# Design review: a minibinder against a DUF5680 domain-containing protein

Target, from Candidatus Wolfebacteria (possibly one domain of the protein): MIVRDAVLKEAKHVFFAAMLAGYVGDGDGVTKTKESITGCTTIQFVRGSYKVVDYYYTTPHSDRSAGMTMIFFGGMPVWWMSYGGSYPKEVIPLLKDALGAAYVCHFFNGGRGPKAHTRIGMRYENVVEPGGNFVQFKGREEIRFDHDQAGEVLGFHEYFGGSLI

Starting binder, 73 residues: GLRRITVSFDSDDAKGPRTVEVTFDVADSITEVDDIKVALYRHLRASGDADKIAAIKAKAEQRDDNEGFYIRE

Structure prediction before any mutation:
Amino acid sequence: MIVRDAVLKEAKHVFFAAMLAGYVGDGDGVTKTKESITGCTTIQFVRGSYKVVDYYYTTPHSDRSAGMTMIFFGGMPVWWMSYGGSYPKEVIPLLKDALGAAYVCHFFNGGRGPKAHTRIGMRYENVVEPGGNFVQFKGREEIRFDHDQAGEVLGFHEYFGGSLI
Amino acid sequence: GLRRITVSFDSDDAKGPRTVEVTFDVADSITEVDDIKVALYRHLRASGDADKIAAIKAKAEQRDDNEGFYIRE
């Protein structure tokens, strides 16, 4: 138990570093590849004995994507999350801004952005099901126009995951 | 509504150890420590305070839980 808790605590720190480097920041310390035939993008980040690997798939036929993030300790998988949904290009800048706020602060809210974030007339919201944490979680994030809280969902992801140890 | 809070914390970044204190308005609905840290980050981004943003980053990477952020009204 003590060793497991220490491994997961450090995995959580490495998760935020990886997400900042791979999705929000300038890409320092990540390896990013894309296979044109499969549509798979892979982002890898290594820190010490930890490796974070994110795989996601897209096609040219929609704004939909699906993927998974894995964290390995010494080659052993210790944590995972899977996600999927639809994000048109127009909302990606808001999405990255929202994700960055949570990742910089090391706020784990389902591995995604904060509960709410607004910029340039759009609103990001992210709801983790009650009781969710780094060990086990499930949730959904959505983007809408800021003035239309009950209006059209412009983009969304659903996700779930947790510890493998 | 809004309320005015002061957040303080110790940080040890490239400028060395120091105490950072910021007073700002936050929505009344934001009450949890992690949500307040995010609100603080957004405030510093809006004001362009790169120095204090670096301090938040350094504090978050200290392998502590949420201890060390002090919030008062």

The target site combines helix residues (K9, K12, H13, D97, A101, V104, C105), strand residues (H117, R119) and loop residues (H106, F107, P114, K115). All structures and outcomes here come from computation, and none has been measured experimentally.

The binder meets this surface with two helices and a loop. Helix 1 runs past target F107, K115, C105 and D97, helix 2 lies against target V104 to H106, and the loop reaches target E10 and H13. Every swap is in the binder, and each trial is compared with the reference, the best design up to that point.

## Trial 1: K57F

Predicted affinity falls with K57F. In helix 2, lysine rests against target V104, and phenylalanine adds target L20 and H106. Despite other gains nearby, binder V38 loses target C105 and F107, and binder Y41 loses C105. The ring may gain its contacts at the expense of helix 1's fit.

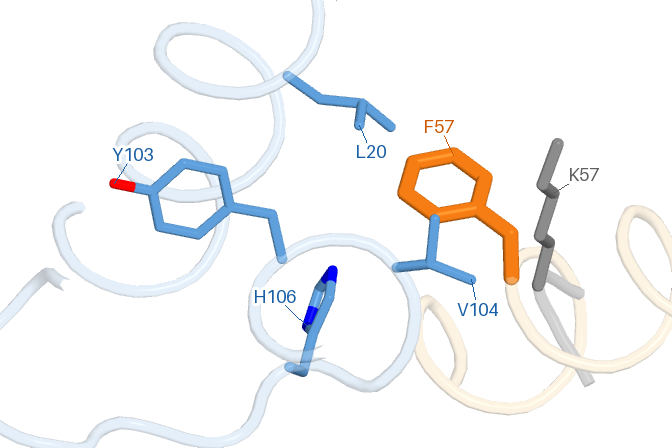
K57F beside target L20, Y103, V104 and H106, with the old side chain in gray, the new one in orange and target residues in blue. Throughout, dashed lines are the polar contacts of just the one model drawn; the text goes by what most predictions agree on, which may be fewer bonds.

## Trial 2: Y41F + E61M

Y41F + E61M lowers predicted affinity, and the complex can no longer be modelled reliably. In the reference, binder Y41 in helix 1 covers target A101, V104 and C105, while binder E61 in helix 2 only grazes target H13 and H106. Both swaps remove polar groups, and either could be responsible.

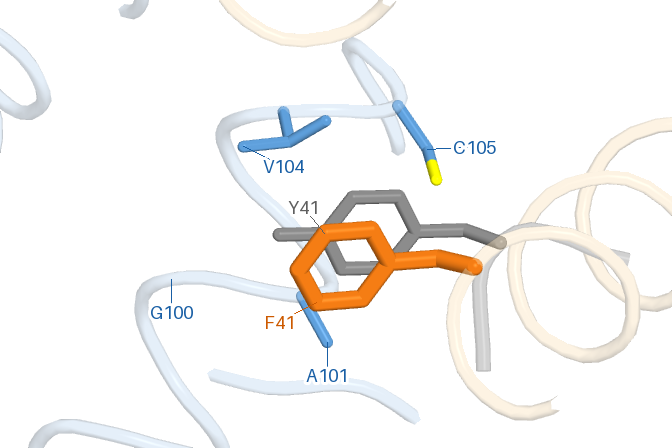
Y41F near target G100, A101, V104 and C105.

## Trial 3: A60V

Predicted affinity rises with A60V, which becomes the reference. Both side chains sit in helix 2 against target C105 and H106, though alanine's backbone hydrogen bond to H106 disappears. Valine's extra methyl groups probably fill the space better, outweighing that loss.

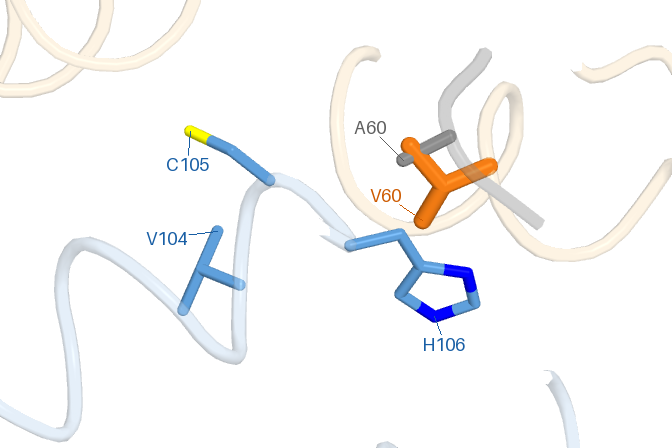
A60V with target V104, C105 and H106.

## Trial 4: K57R + V60L

K57R + V60L brings a steep fall in predicted affinity and leaves the binder's placement uncertain. In the reference, binder K57 touches target V104 and now also forms a salt bridge with target D26, while binder V60 meets target C105 and H106. The swaps preserve charge and hydrophobicity, so size or shape may be the problem, at either position.

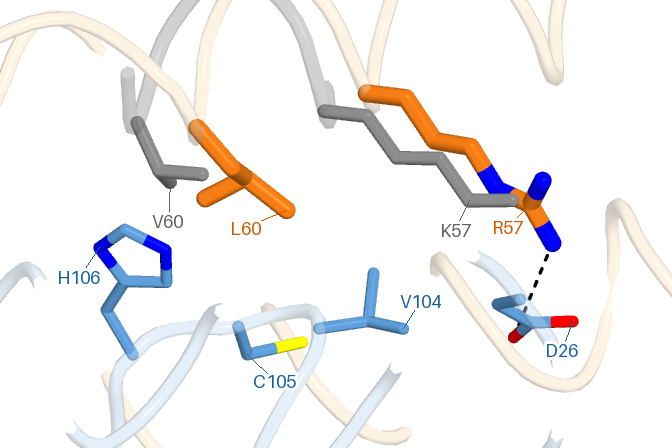
K57R + V60L with target D26, V104, C105 and H106.

## Trial 5: D35R

With D35R, predicted affinity falls sharply and no dependable binding arrangement emerges. The aspartate in helix 1 lies against target K115 and forms a salt bridge with it. Arginine presumably replaces that attraction with repulsion.

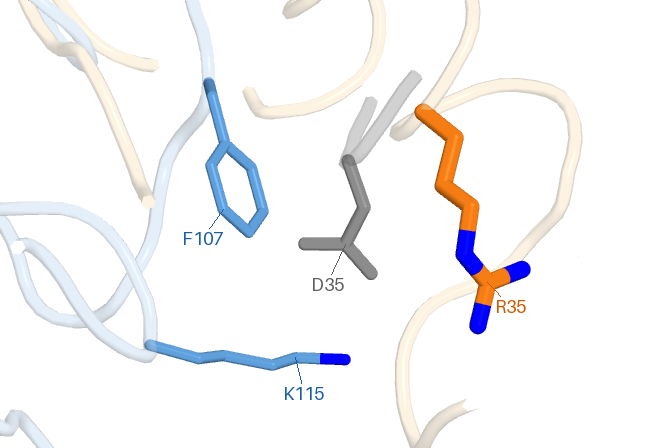
D35R, laid onto the earlier design's pose, near target F107 and K115.

## Trial 6: V60I

Predicted affinity drops with V60I. Isoleucine touches target C105 and H106 just as valine does, but binder K37 loses its packing against C105, and binder R63 its packing against target E10. The extra carbon may nudge the binder away, suggesting room for valine and little more.

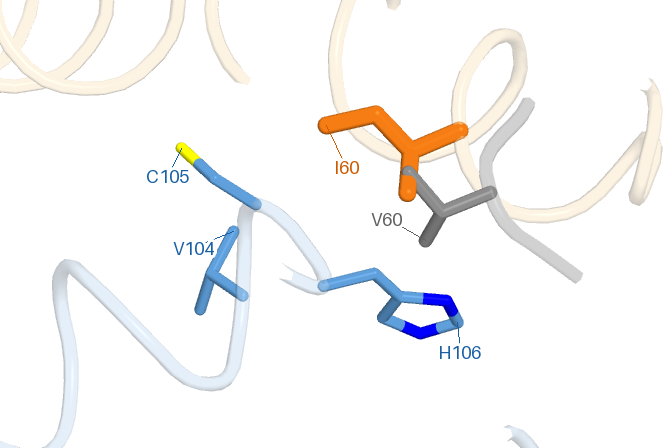
V60I beside target V104, C105 and H106.

## Trial 7: D35H

D35H causes a large fall in predicted affinity. Histidine contacts target F107 and gives up both the packing and the salt bridge with target K115. Since a largely neutral side chain also fares badly, repulsion alone cannot account for both results at position 35. The negative charge itself appears valuable.

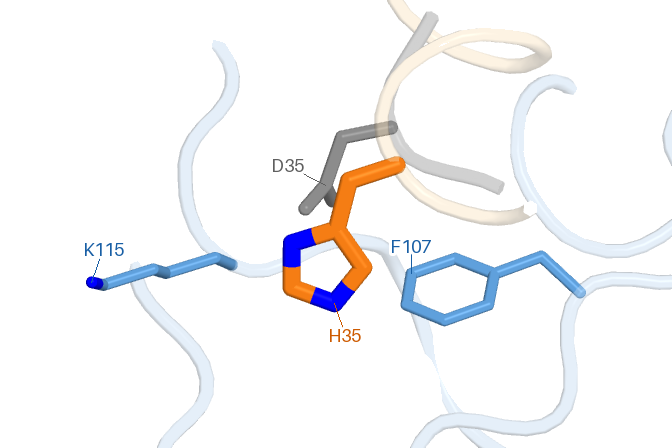
D35H with target F107 and K115.

## Trial 8: R42L + I56F

R42L + I56F raises predicted affinity, and both swaps are carried forward. In helix 1, arginine hydrogen-bonds to target H117 and the backbone of target A116, whereas leucine keeps only nonpolar contact with H117. In helix 2, isoleucine just brushes target V104, while phenylalanine settles against target C105, which binder K37 no longer leans on. Hydrophobic contact may be worth more here than exposed hydrogen bonds, but this trial cannot divide the credit.

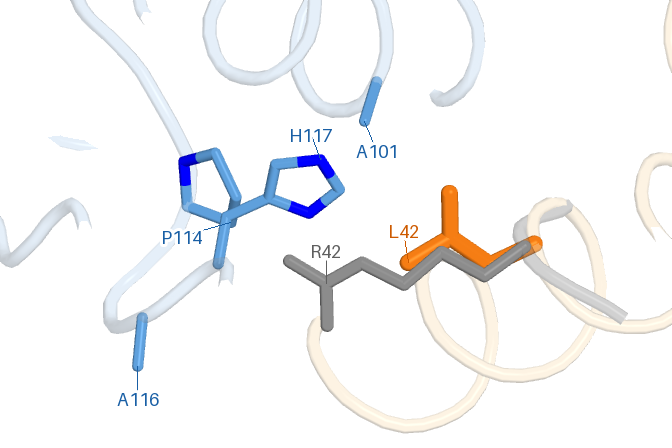
R42L near target A101, P114, A116 and H117.

## Trial 9: R45Q

Predicted affinity falls a long way with R45Q. Arginine in helix 1 forms a salt bridge with target D97, while the shorter, neutral glutamine finds no lasting partner. Binder E61 gains a hydrogen bond to target H13 and the contacts of binder R63 shift, but the missing bridge is the likeliest cause.

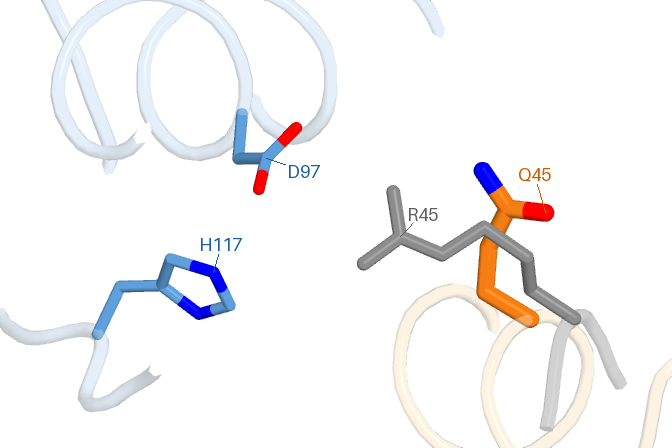
R45Q with target D97 and H117.

## Trial 10: D28A + V60P

D28A + V60P leads to lower predicted affinity. Binder position 28, in a loop, has no consistent target contact before or after. Proline at 60 keeps target H106 but loses C105. Binder K37 regains packing against C105, while binder E61 loses a hydrogen bond to H106 and binder R63 parts from target E10. Proline may distort helix 2, although D28A cannot be excluded.

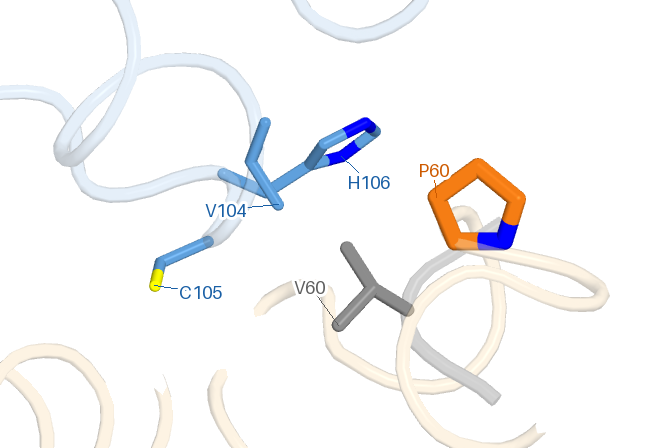
V60P beside target V104, C105 and H106.

## Trial 11: V38K

V38K sends predicted affinity sharply down. Valine in helix 1 nestles among target C105, F107 and P114. Lysine loses C105 and stretches to target A101, H117 and the A116 backbone, while the salt bridge from binder D35 to target K115 and the hydrogen bond from binder E61 to target H106 vanish. A long, charged side chain probably suits this nonpolar patch poorly, despite its wider reach.

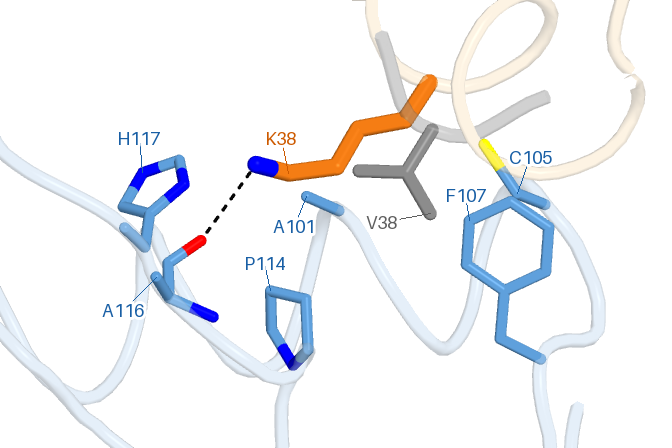
V38K among target A101, C105, F107, P114, A116 and H117.

## Trial 12: F56L

Predicted affinity holds about level with F56L, and the reference keeps phenylalanine. Leucine makes no persistent target contact, but binder K37 resumes packing against target C105 as the ring leaves it. The ring therefore seems dispensable. This hints that R42L drove the gain in trial 8, though that swap is not tested alone.

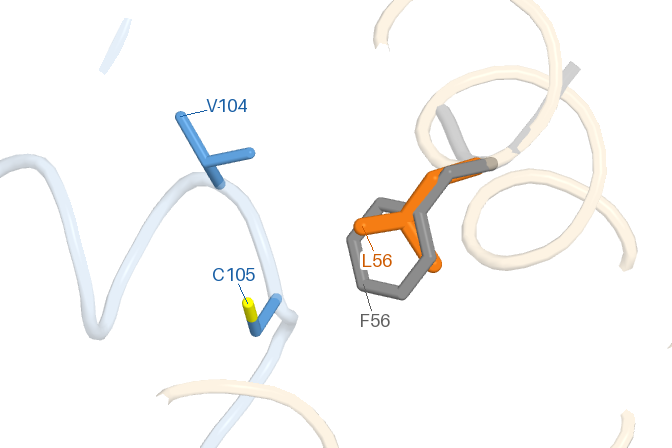
F56L near target V104 and C105.

## Trial 13: R45L

R45L produces a large drop in predicted affinity. Leucine loses the salt bridge with target D97 and finds no stable contact in its place, and binder R63 loses packing against target E10. Neither a polar nor a hydrophobic neutral residue replaces arginine, which points to a need for positive charge with enough reach.

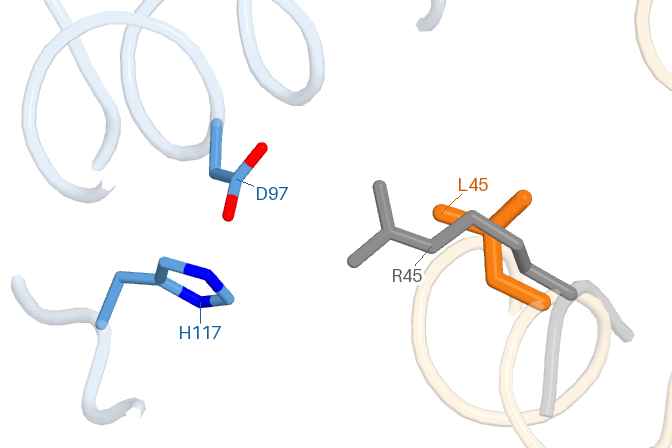
R45L with target D97 and H117.

## Trial 14: D65S

D65S leaves predicted affinity essentially unchanged and is not kept. The loop aspartate only skims target K9, and serine has no regular contact. Binder D64 picks up a salt bridge with K9, perhaps offsetting the lost hydrogen bond from binder E61 to target H106 and the lost packing of binder R63 against target E10.

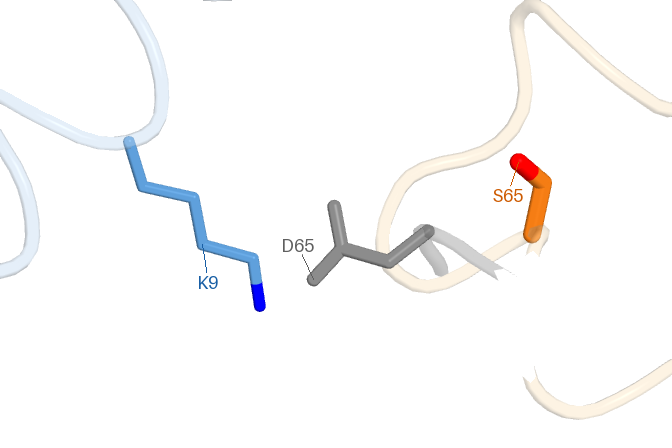
D65S near target K9.

## Trial 15: R63T

Predicted affinity climbs with R63T, giving a new reference. The loop arginine forms a salt bridge with target E10, touches target H13 and hydrogen-bonds through the backbone to target K9, but also sits near positively charged target R47. Threonine trades all this for a backbone hydrogen bond to H13. Binder D64 gains a hydrogen bond to H13, and binder D65 a salt bridge with target K12. Removing the long, positive side chain may relieve repulsion and let the acidic loop settle against the target.

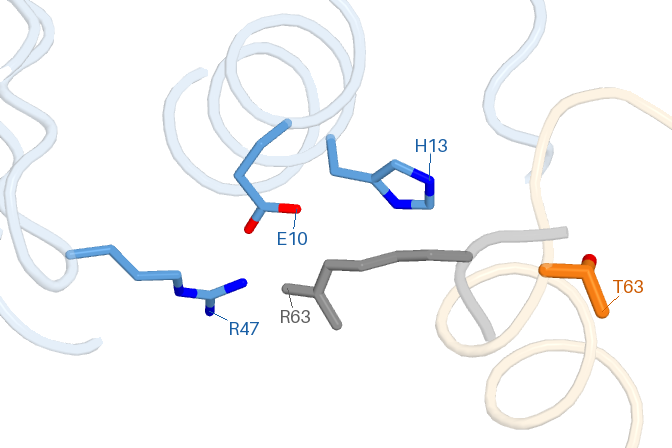
R63T with target E10, H13 and R47.

## Trial 16: D34A + Y41Q

Under D34A + Y41Q, predicted affinity falls steeply and the modelled complex becomes unreliable. In the reference, binder D34 rests on target F107, and binder Y41 spans target A101, V104 and C105. Losing the tyrosine's broad surface is a plausible cause, but both helix 1 positions change together, so neither is isolated.

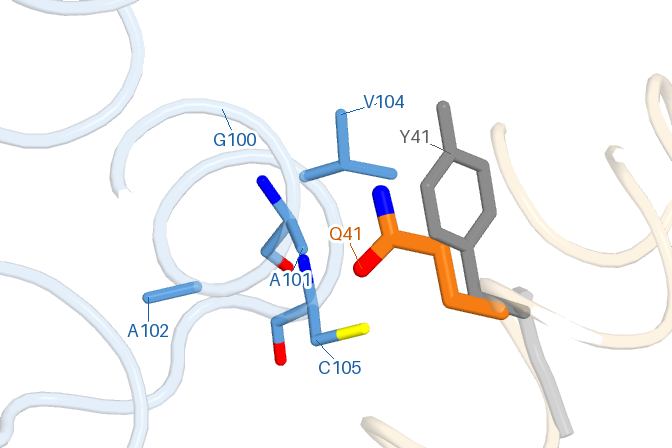
Y41Q, laid onto the earlier design's pose, near target G100, A101, A102, V104 and C105.

## Trial 17: D34R

Predicted affinity is far lower with D34R. Arginine keeps the contact with target F107 and adds a hydrogen bond to the backbone of target F108. However, binder K37 loses its hydrogen bond to the target C105 backbone, and binder V38 loses target P114. The added bulk or reversed charge may unseat this end of helix 1.

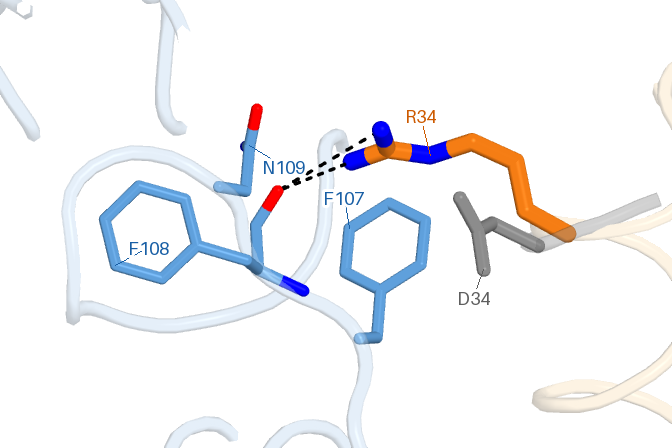
D34R beside target F107, F108 and N109.

## The final design

The best design carries R42L + I56F + A60V + R63T. Its predicted affinity is far above that of the start, and its interface is modelled with confidence.

Final binder: GLRRITVSFDSDDAKGPRTVEVTFDVADSITEVDDIKVALYLHLRASGDADKIAAFKAKVEQTDDNEGFYIRE

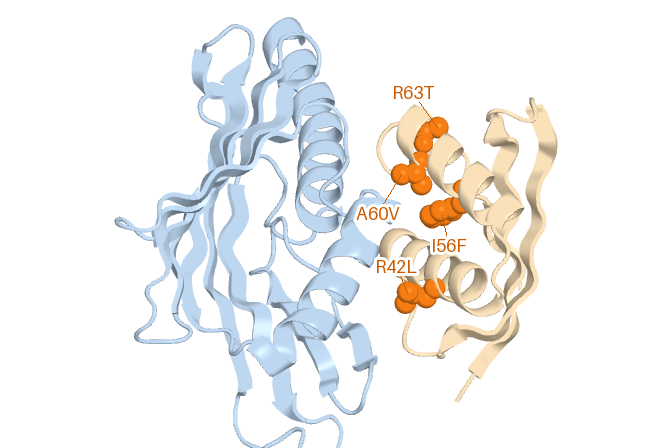
The whole final complex, with the target in pale blue, the binder in pale orange and the side chains that differ from the start as orange spheres.

## What this target wants from a binder

The predictions favor a nonpolar center flanked by salt bridges. On helix 1, binder D35 pairs with target K115 and binder R45 with target D97, and every replacement tried at either position costs much predicted affinity. Between them, the models favor compact, hydrophobic V38 against target C105, F107 and P114. Binder Y41 over target A101, V104 and C105 and binder L42 against target H117 also look worth keeping, although both rest on paired swaps.

On helix 2, valine is the preferred size at binder position 60, ahead of both alanine and isoleucine. Position 56 accepts phenylalanine or leucine, and lysine is the best residue tried at 57. In the loop, the predictions favor small, neutral T63, with binder D64 and D65 facing target K9, H13 and K12.

The computed results argue against positive charge at binder positions 34, 35 and 38, neutral residues at 35 and 45, and extra bulk at 57 and 60. A new contact is a poor guide by itself: K57F, V38K and D34R each add some, yet all disturb existing helix 1 contacts and lower predicted affinity.